# Shaping a nanobody against a DUF4369 protein

The target is a DUF4369 domain-containing protein from Prevotellaceae, possibly just one domain of it.

Target sequence: MELKSIVGLAAAGFVLASCQPNSYQINGYARQLHEGDTIILALDDQPEHVLASTTVSEGKFWFERQLDNSAPCRVYAKQQPECSAFFFPDQGTVTIDLNLPPTPSVVSGTKLNNEWQQLNDSIQRLGMRLISIAEKQDGDSATHLSRLATIDSLHRTMSACIRNTAQANKDNPLGKYILENYKEPEFK

The binder is a nanobody of 121 residues.

Starting design: QVQLVESGGGLVQPGGSLRLSCAASGFIFDFYNMYWVRQPPGKGLEWVSGISANIGLPIYADSVEGRFTIIRDNDKKMVYLQMTSLKTEDTAVYYCAKGRGSGFNRGLSYEGQGTQVTVSS

Here is the predicted structure of the unmutated complex.
């Protein structure tokens, strides 16, 4: 009774802690990685600055975090950094299916990350159509003009999708992220 | 070491099209914004287009918007610039460039060797 009760209370305590305000958890799946592989949590714009790390166990990983910074983050495998996912810290549980290219990583489980994933999926589909059109060779003038019109239409559709998402999220970290990435670079 | 290798330049007539390619290696491509910049004859570098790391969000200089399309393929570590309706003022050496970071860092940290685009009758 005594030893089993101690273990049971510890497990229950962790489950209840995941519901606390101003916190979030990452429920990760890393089915293509090895037992004991290191998963790094970092700010997206400073990927070498480790905020936290954990290890893969039984194809899974977990983080428990305070929600004290809304800046977007990244998780990635230390040994294979292309195995990565971008996400927004958001109240509750962020679910991350972490994959090696060409299989995309997927984020879900909170409103911000569901909206991000939906936008990312849409942009990737439009981008794949653009690449497919760009790989074709034109045979005549009519086919060439039609291809240019399709490229322009896809570009306008992609821009509209991005702008609509930014407007729908104007008061949250997703909209802020989108708007800050519409600025031209500085030369050095 | 970071390497960016541009290709696809050439001689075209006004109104023509070209597709530039950039093969990237030596860094975690998926983490960085990528850019095209150009150097017209006798002039300094000017920004052409950029594409964000995470979402593939394209941005364009006013002079090329509607005519050029930037594309990235993270699986192949490639950036493309599909150029259409080319004008003589588009004549330049075009460089692929790696950003300093993915989000708020908007500086450039490395540039490739370049590819010549000449638009002439």
């Amino acid at each position: 009774m005594e030893l089993k009760s101690i273990v049971g209370l510890a497990a229950a305590g962790f489950v209840l802690a995941s519901c606390q305000p101003n916190s979030y958890q990452i429920n990760g799946y890393a089915r293509q990685l090895h037992e004991g592989d290191t998963i790094i949590l970092a700010l997206d714009d400073q990927p070498e600055h480790v905020l936290a790390s954990t290890t893969v166990s039984e194809g899974k990983f977990w983080f428990e975090r305070q929600l004290d910074n809304s800046a977007p983050c990244r998780v990635y495998a230390k040994q294979q950094p292309e195995c990565s996912a971008f996400f927004f810290p958001d109240q509750g549980t962020v679910t991350i299916d972490l994959n090696l290219p060409p299989t995309p990583s997927v984020v879900s489980g909170t409103k911000l990350n569901n909206e991000w994933q939906q936008l990312n999926d849409s942009i990737q589909r439009l981008g794949m159509r653009l690449i497919s059109i760009a790989e074709k060779q034109d045979g005549d003038s009519a086919t060439h003009l039609s291809r240019l019109a399709t490229i322009d239409s896809l570009h306008r559709t992609m821009s509209a999708c991005i702008r609509n998402t930014a407007q729908a999220n104007k008061d949250n970290p997703l909209g802020k992220y989108i708007l800050e990435n519409y600025k031209e670079p500085e030369f050095k | 070491q970071v390497q960016l290798v541009e290709s696809g330049g050439g001689l075209v007539q006004p109104g023509g099209s070209l597709r530039l390619s950039c093969a990237a290696s030596g860094f975690i491509f998926d983490f960085y914004n990528m850019y095209w910049v150009r150097q017209p004859p006798g002039k300094g570098l000017e920004w052409v287009s950029g594409i964000s790391a995470n979402i593939g969000l394209p941005i364009y200089a006013d002079s090329v918007e509607g005519r050029f399309t930037i594309i990235r393929d993270n699986d192949k570590k490639m950036v493309y610039l599909q150029m259409t309706s080319l004008k003589t003022e588009d004549t330049a050496v075009y460089y692929c460039a790696k950003g300093r970071g993915s989000g708020f860092n908007r500086g450039l940290s490395y540039e490739g060797q370049g590819t010549q685009v000449t638009v002439s009758s």

The target's site spans a patch around P47, R74 and P81, a helical face including W116 and M158, and a tail running from Y182 to F187. Numbering is sequential along each chain, with no antibody scheme. All structures and binding effects here are computed, not measured.

## 1. S102H

Binder S102 hydrogen-bonds to the side chain and backbone of target D44. What does histidine do here?

Prediction: Predicted binding is about the same, and the start remains the working design. H102 bonds to D44 and packs against target D45 and Y177, while binder N54 loses target W116 and Y177. Gains and losses may cancel.

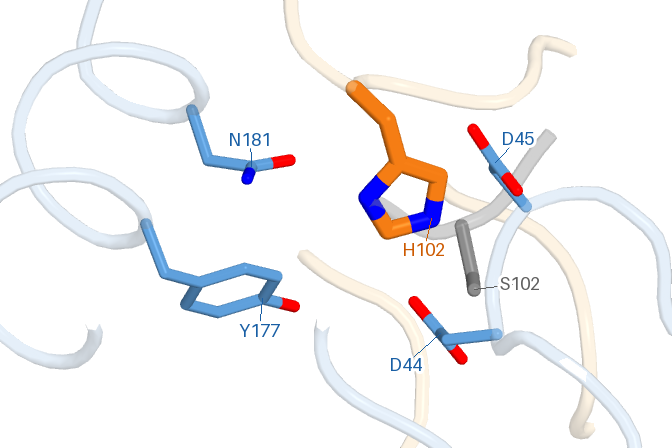
S102H near target D44, D45 and Y177, with the old side chain gray, the new one orange and target residues blue. Each close-up shows one of several predicted models, with close polar atoms joined by dashes; the text counts only contacts that most of the models share.

## 2. F31I, L57F and L108Y

In CDR1, F31 rests on target P47, R74, Y76 and P81. In CDR2, L57 meets target I162 and Y182, while binder L108 touches target F187. What follows from removing one ring and adding two?

Prediction: The variant comes out behind and is dropped. I31 loses Y76 and P81, the other changed positions keep their partners, and binder V37 loses F187. The smaller residue at 31 is a plausible cause, though not isolated.

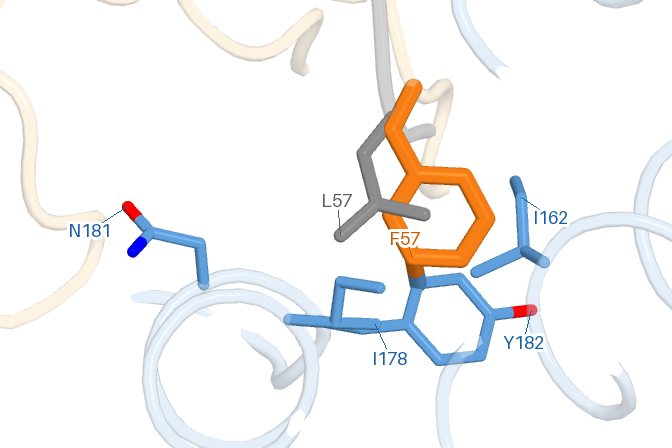
L57F beside target I162, I178, N181 and Y182.

## 3. F31W

Suppose binder F31, lying against target P47, R74, Y76 and P81, becomes tryptophan. How does the patch respond?

Prediction: Predicted binding is far stronger, and F31W enters the working design. W31 has the same partners, so its broader ring probably covers them more fully. Elsewhere, binder R19 and W47 gain hydrogen bonds to the target's K136 backbone and E184, respectively.

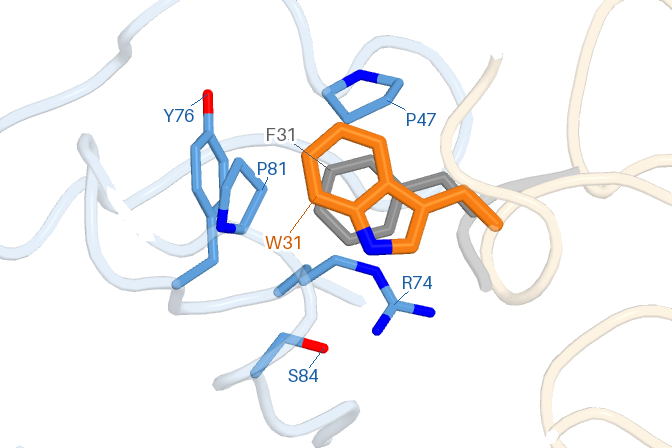
F31W among target P47, R74, Y76 and P81.

## 4. S52D, L57F and R106K

In CDR2, S52 touches target N181, and L57 lies against target I162, I178, N181 and Y182. Binder R106 forms a salt bridge with target D45. How do an acid, a ring and a lysine fare together?

Prediction: They come out ahead, and all are kept. The pose shifts: D52 hydrogen-bonds to Y182, F57 sits among target I123, M158, S159, I162 and Y182, and K106 retains the bridge. The new bond and fuller hydrophobic packing may both contribute.

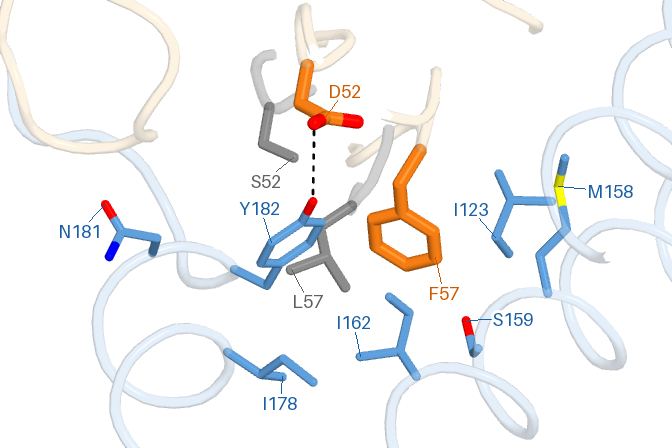
L57F and S52D with target I123, M158, I162 and Y182.

## 5. W31V, N54H and N105W

Binder W31 covers the target's P81 patch and bonds to its backbone. N54, in CDR2, bonds to target R74 and touches F86 and W116; binder N105 meets target K183. What if the first shrinks and the others grow?

Prediction: Predicted binding is far weaker, so the working design stands. V31 retains only R74, H54 bonds to target D44 instead of R74, and W105 moves to target E180 and N181. Uncovering the patch probably contributes.

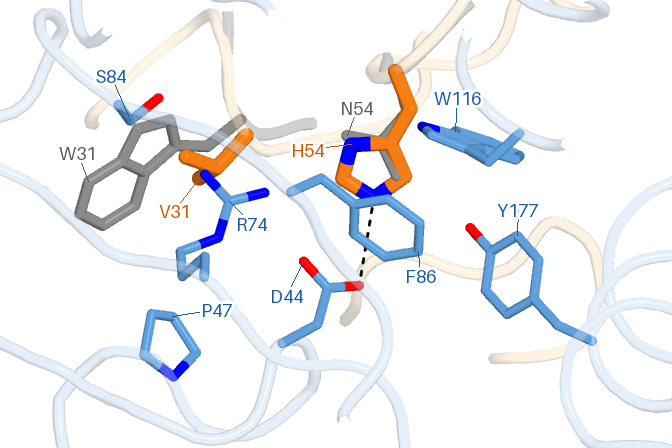
N54H and W31V near target D44, R74, F86 and W116.

## 6. D52L, N54Y and N105D

Binder D52 and N54 hydrogen-bond to target Y182 and R74, respectively, and N105 leans on target K183. What happens with leucine, tyrosine and aspartate in their places?

Prediction: This variant falls far behind and is set aside. Y54 bonds to target R74 and S84, and D105 makes a backbone bond with target E186. Leucine cannot keep the Y182 bond, however, and binder I55 loses its backbone bond to target Q124. Disturbed CDR2 anchoring is a likely cost.

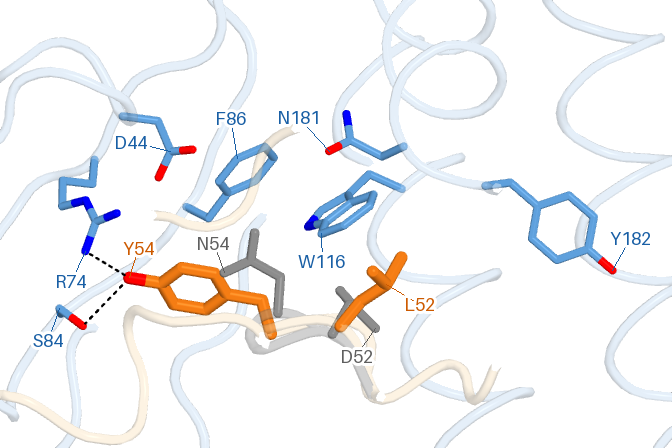
N54Y and D52L with target R74, S84, N181 and Y182.

## 7. I28F, P58S and K106T

Binder I28 touches target P81, binder P58 rests on target M158, and binder K106 pairs with target D45. What comes of a ring and two small polar residues?

Prediction: Modelled binding weakens greatly, and nothing is kept. F28 still meets P81, but S58 only grazes M158 and T106 has no lasting partner. Lost packing and lost charge pairing could each matter.

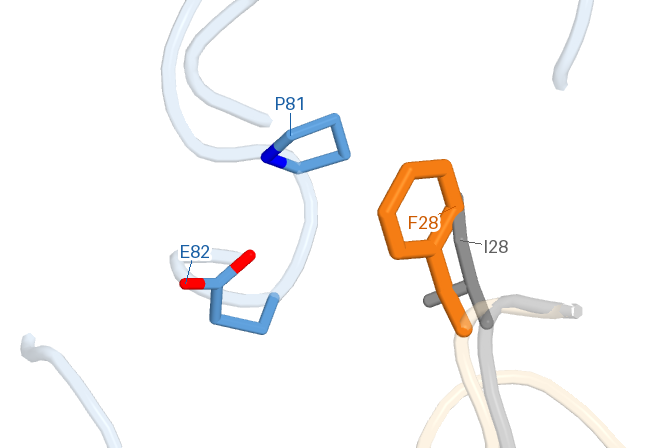
I28F beside target P81 and E82.

## 8. N105R

Binder N105 contacts target K183, in an otherwise acidic stretch. Does arginine make a difference?

Prediction: The two finish about level, and N105 stays. R105 merely brushes target E180, K183, E184 and E186, apparently finding no stable salt bridge.

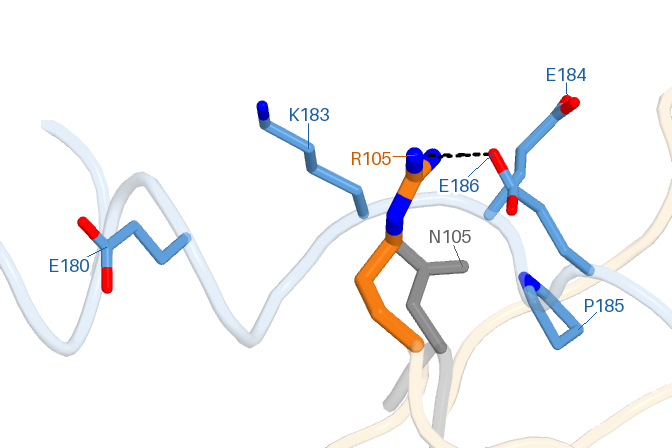
N105R near target E180, K183, E184 and E186.

## 9. N105R, K106R and L108F

Binder N105, K106 and L108 meet target K183, D45 and F187, respectively. What if all three grow?

Prediction: Predicted binding hardly moves, and the working design stands. R105 bonds to target N181 and F108 adds target P185, but R106 scarcely reaches D45. These effects may offset one another.

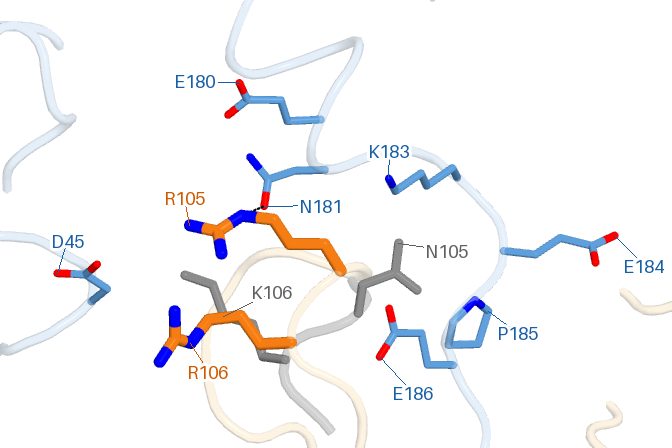
N105R and K106R with target D45, E180 and N181.

## 10. W31R and R100K

Binder W31 covers target P47, R74, Y76 and P81, whereas binder R100 has no steady partner. How do arginine and lysine compare?

Prediction: The result is roughly a tie, and neither is adopted. R31 packs against R74 despite their like charges and keeps the bond to the P81 backbone. A long hydrogen-bond donor may stand in for the ring.

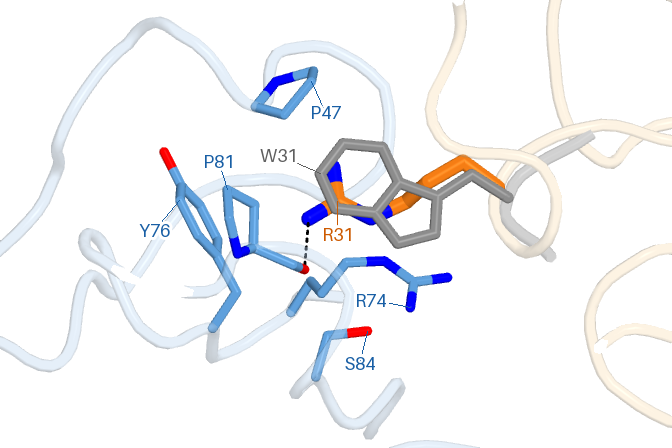
W31R among target P47, R74, Y76 and P81.

## 11. W31Y

Binder W31 both packs on target P81 and bonds to its backbone. Where does tyrosine leave us?

Prediction: Expected binding is essentially unchanged, so W31 stays. Y31 keeps the bond and trades target Y76 for S84. A ring carrying a donor seems to suit this patch in either form.

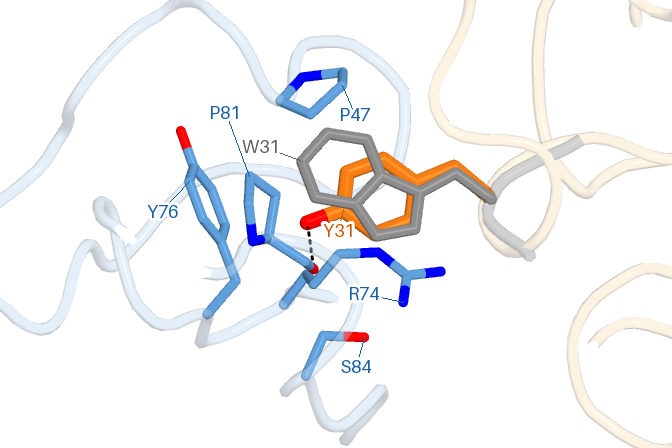
W31Y with target P47, R74, P81 and S84.

## 12. D52F

Binder D52 touches and hydrogen-bonds to target Y182. What happens when that tyrosine is offered another ring?

Prediction: Predicted binding is weaker, and D52 is retained. F52 contacts target N181 instead, and binder I55 loses target Q124 and Y182. The ring cannot supply the bond and may displace the loop.

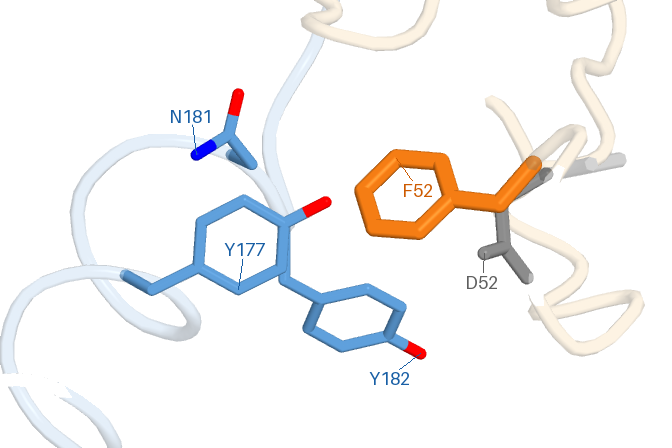
D52F near target Y177, N181 and Y182.

## 13. W31E and F104N

Binder W31 lies against target R74 and its neighbours. Binder F104 packs against target N181 and Y182, with a backbone bond to N181. How do polar replacements fare?

Prediction: They come out far behind and are discarded. E31 only skims R74 despite the opposite charge, and N104 has just a faint contact with target D45. Losing either ring could be costly.

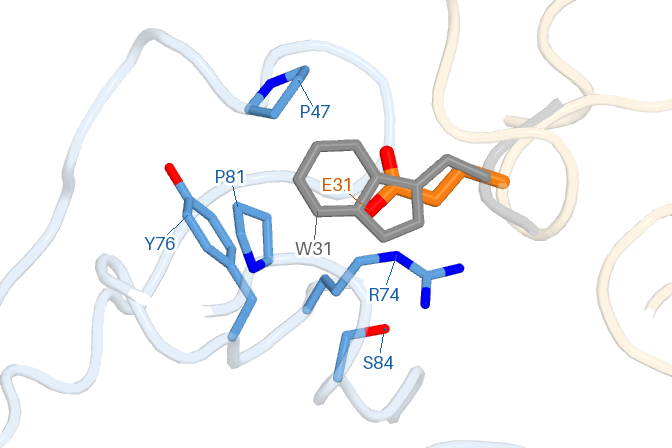
W31E among target P47, R74, P81 and S84.

## 14. W31P

Binder W31 spans target P47, R74, Y76 and P81. What does a compact, rigid proline do?

Prediction: Computed binding is weaker, so tryptophan remains. P31 holds P47 and R74 but loses Y76 and P81, backbone bond included. This single change suggests that reach matters, although proline may also reshape the loop.

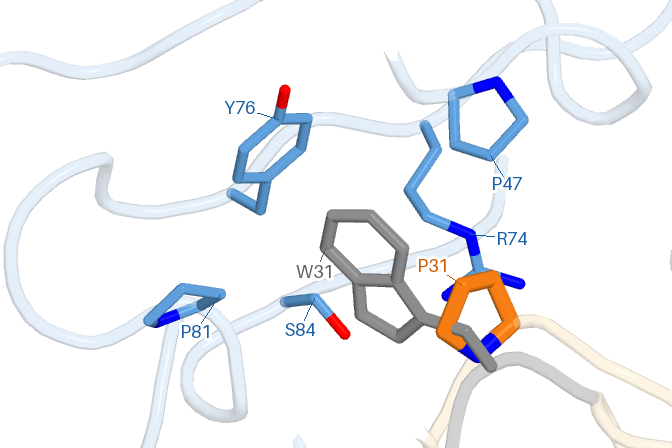
W31P beside target P47, R74, Y76 and P81.

## 15. D52S

Binder D52 bonds to target Y182. What if the original serine returns while binder F57 and K106 stay?

Prediction: The reversion comes out behind and is not kept. S52 touches Y182 without bonding, and binder I55 loses its bond to target Q124. This isolates a contribution from aspartate, probably as an acceptor for the tyrosine hydroxyl.

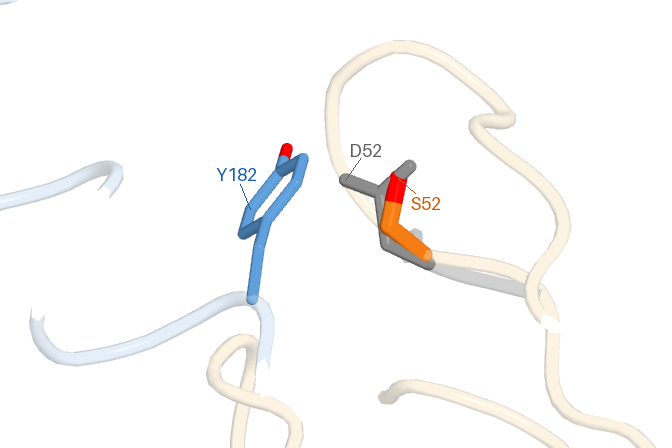
D52S beside target Y182.

## 16. I28T, W31S and N105K

Binder I28 and W31 share target P81, and binder N105 touches target K183. What do two small hydroxyl residues and a lysine bring?

Prediction: Predicted binding is much weaker, and the working design holds. T28 shifts to target E82, S31 has no steady contact, and K105 hardly meets target N181. The vacated patch is again the likely problem.

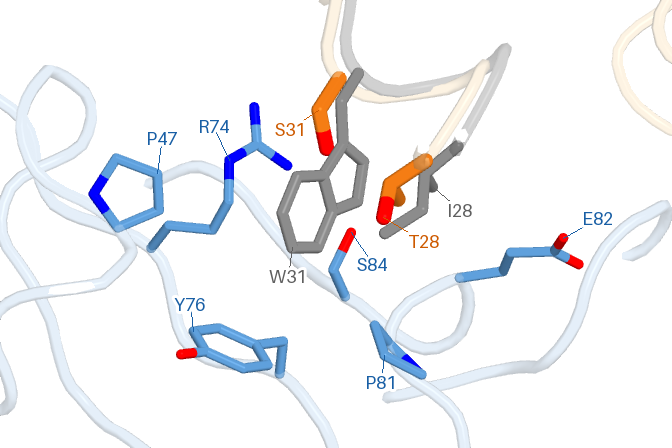
W31S and I28T with target P47, R74, P81 and E82.

## 17. I28T and D30S

In CDR1, I28 rests on target P81, while D30 only brushes target E82 and P101. What is the effect of hydroxyl residues at both?

Prediction: The variant comes out ahead and becomes the working design. T28 packs against P81 and E82, and S30 bonds to E82 through both side chain and backbone. The backbone of binder F29 joins in. Removing an acid beside E82 plausibly lets the loop settle closer, though neither change is tested alone.

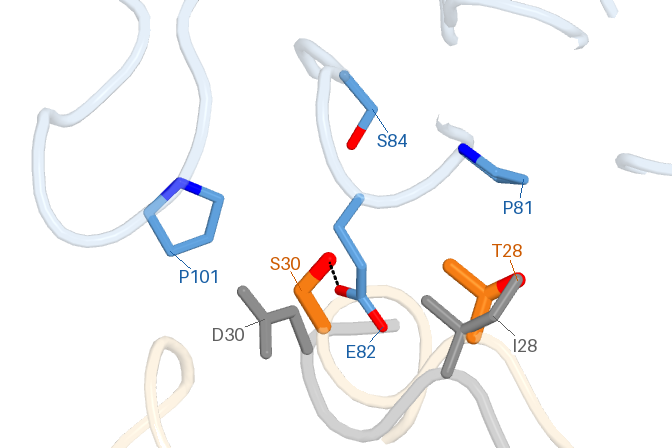
I28T and D30S near target P81, E82 and P101.

## What the target wants

The best design carries I28T, D30S, F31W, S52D, L57F and R106K. Its predicted binding is far stronger than the start's, and its interface is modelled with confidence.

Final design: QVQLVESGGGLVQPGGSLRLSCAASGFTFSWYNMYWVRQPPGKGLEWVSGIDANIGFPIYADSVEGRFTIIRDNDKKMVYLQMTSLKTEDTAVYYCAKGRGSGFNKGLSYEGQGTQVTVSS

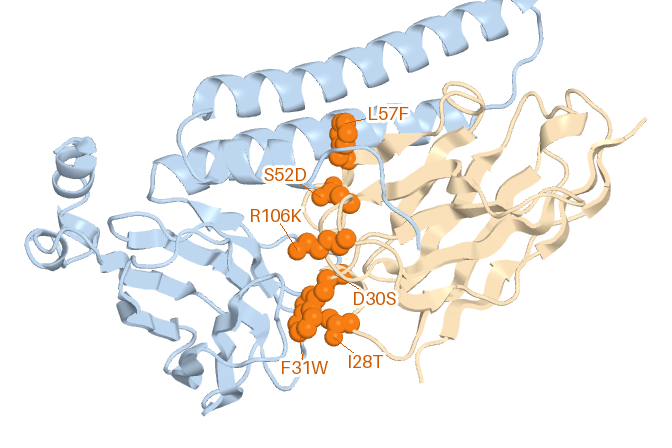
The final complex, with the target pale blue, the binder pale orange and changed side chains as orange spheres.

The predictions favor a large side chain with a hydrogen-bond donor at binder position 31, facing target R74 and P81. Tryptophan serves, tyrosine is comparable, and so is arginine when paired with R100K. Nearby, they favor threonine at 28 together with serine at 30, against target E82.

In CDR2, they favor aspartate at 52 to bond with target Y182. Binder N54 bonds to target R74, and the hydrophobic I55 and F57 cover the helical face, though their separate contributions are untested. Binder W47, F104 and L108 pack along the target's tail.

The predictions argue against short side chains at 31 and against giving up the acid at 52. Combinations that strip contacts from binder 58 and 106, or from 31 and 104, also fare poorly, while histidine at 102 or arginine at 105 brings no clear predicted gain.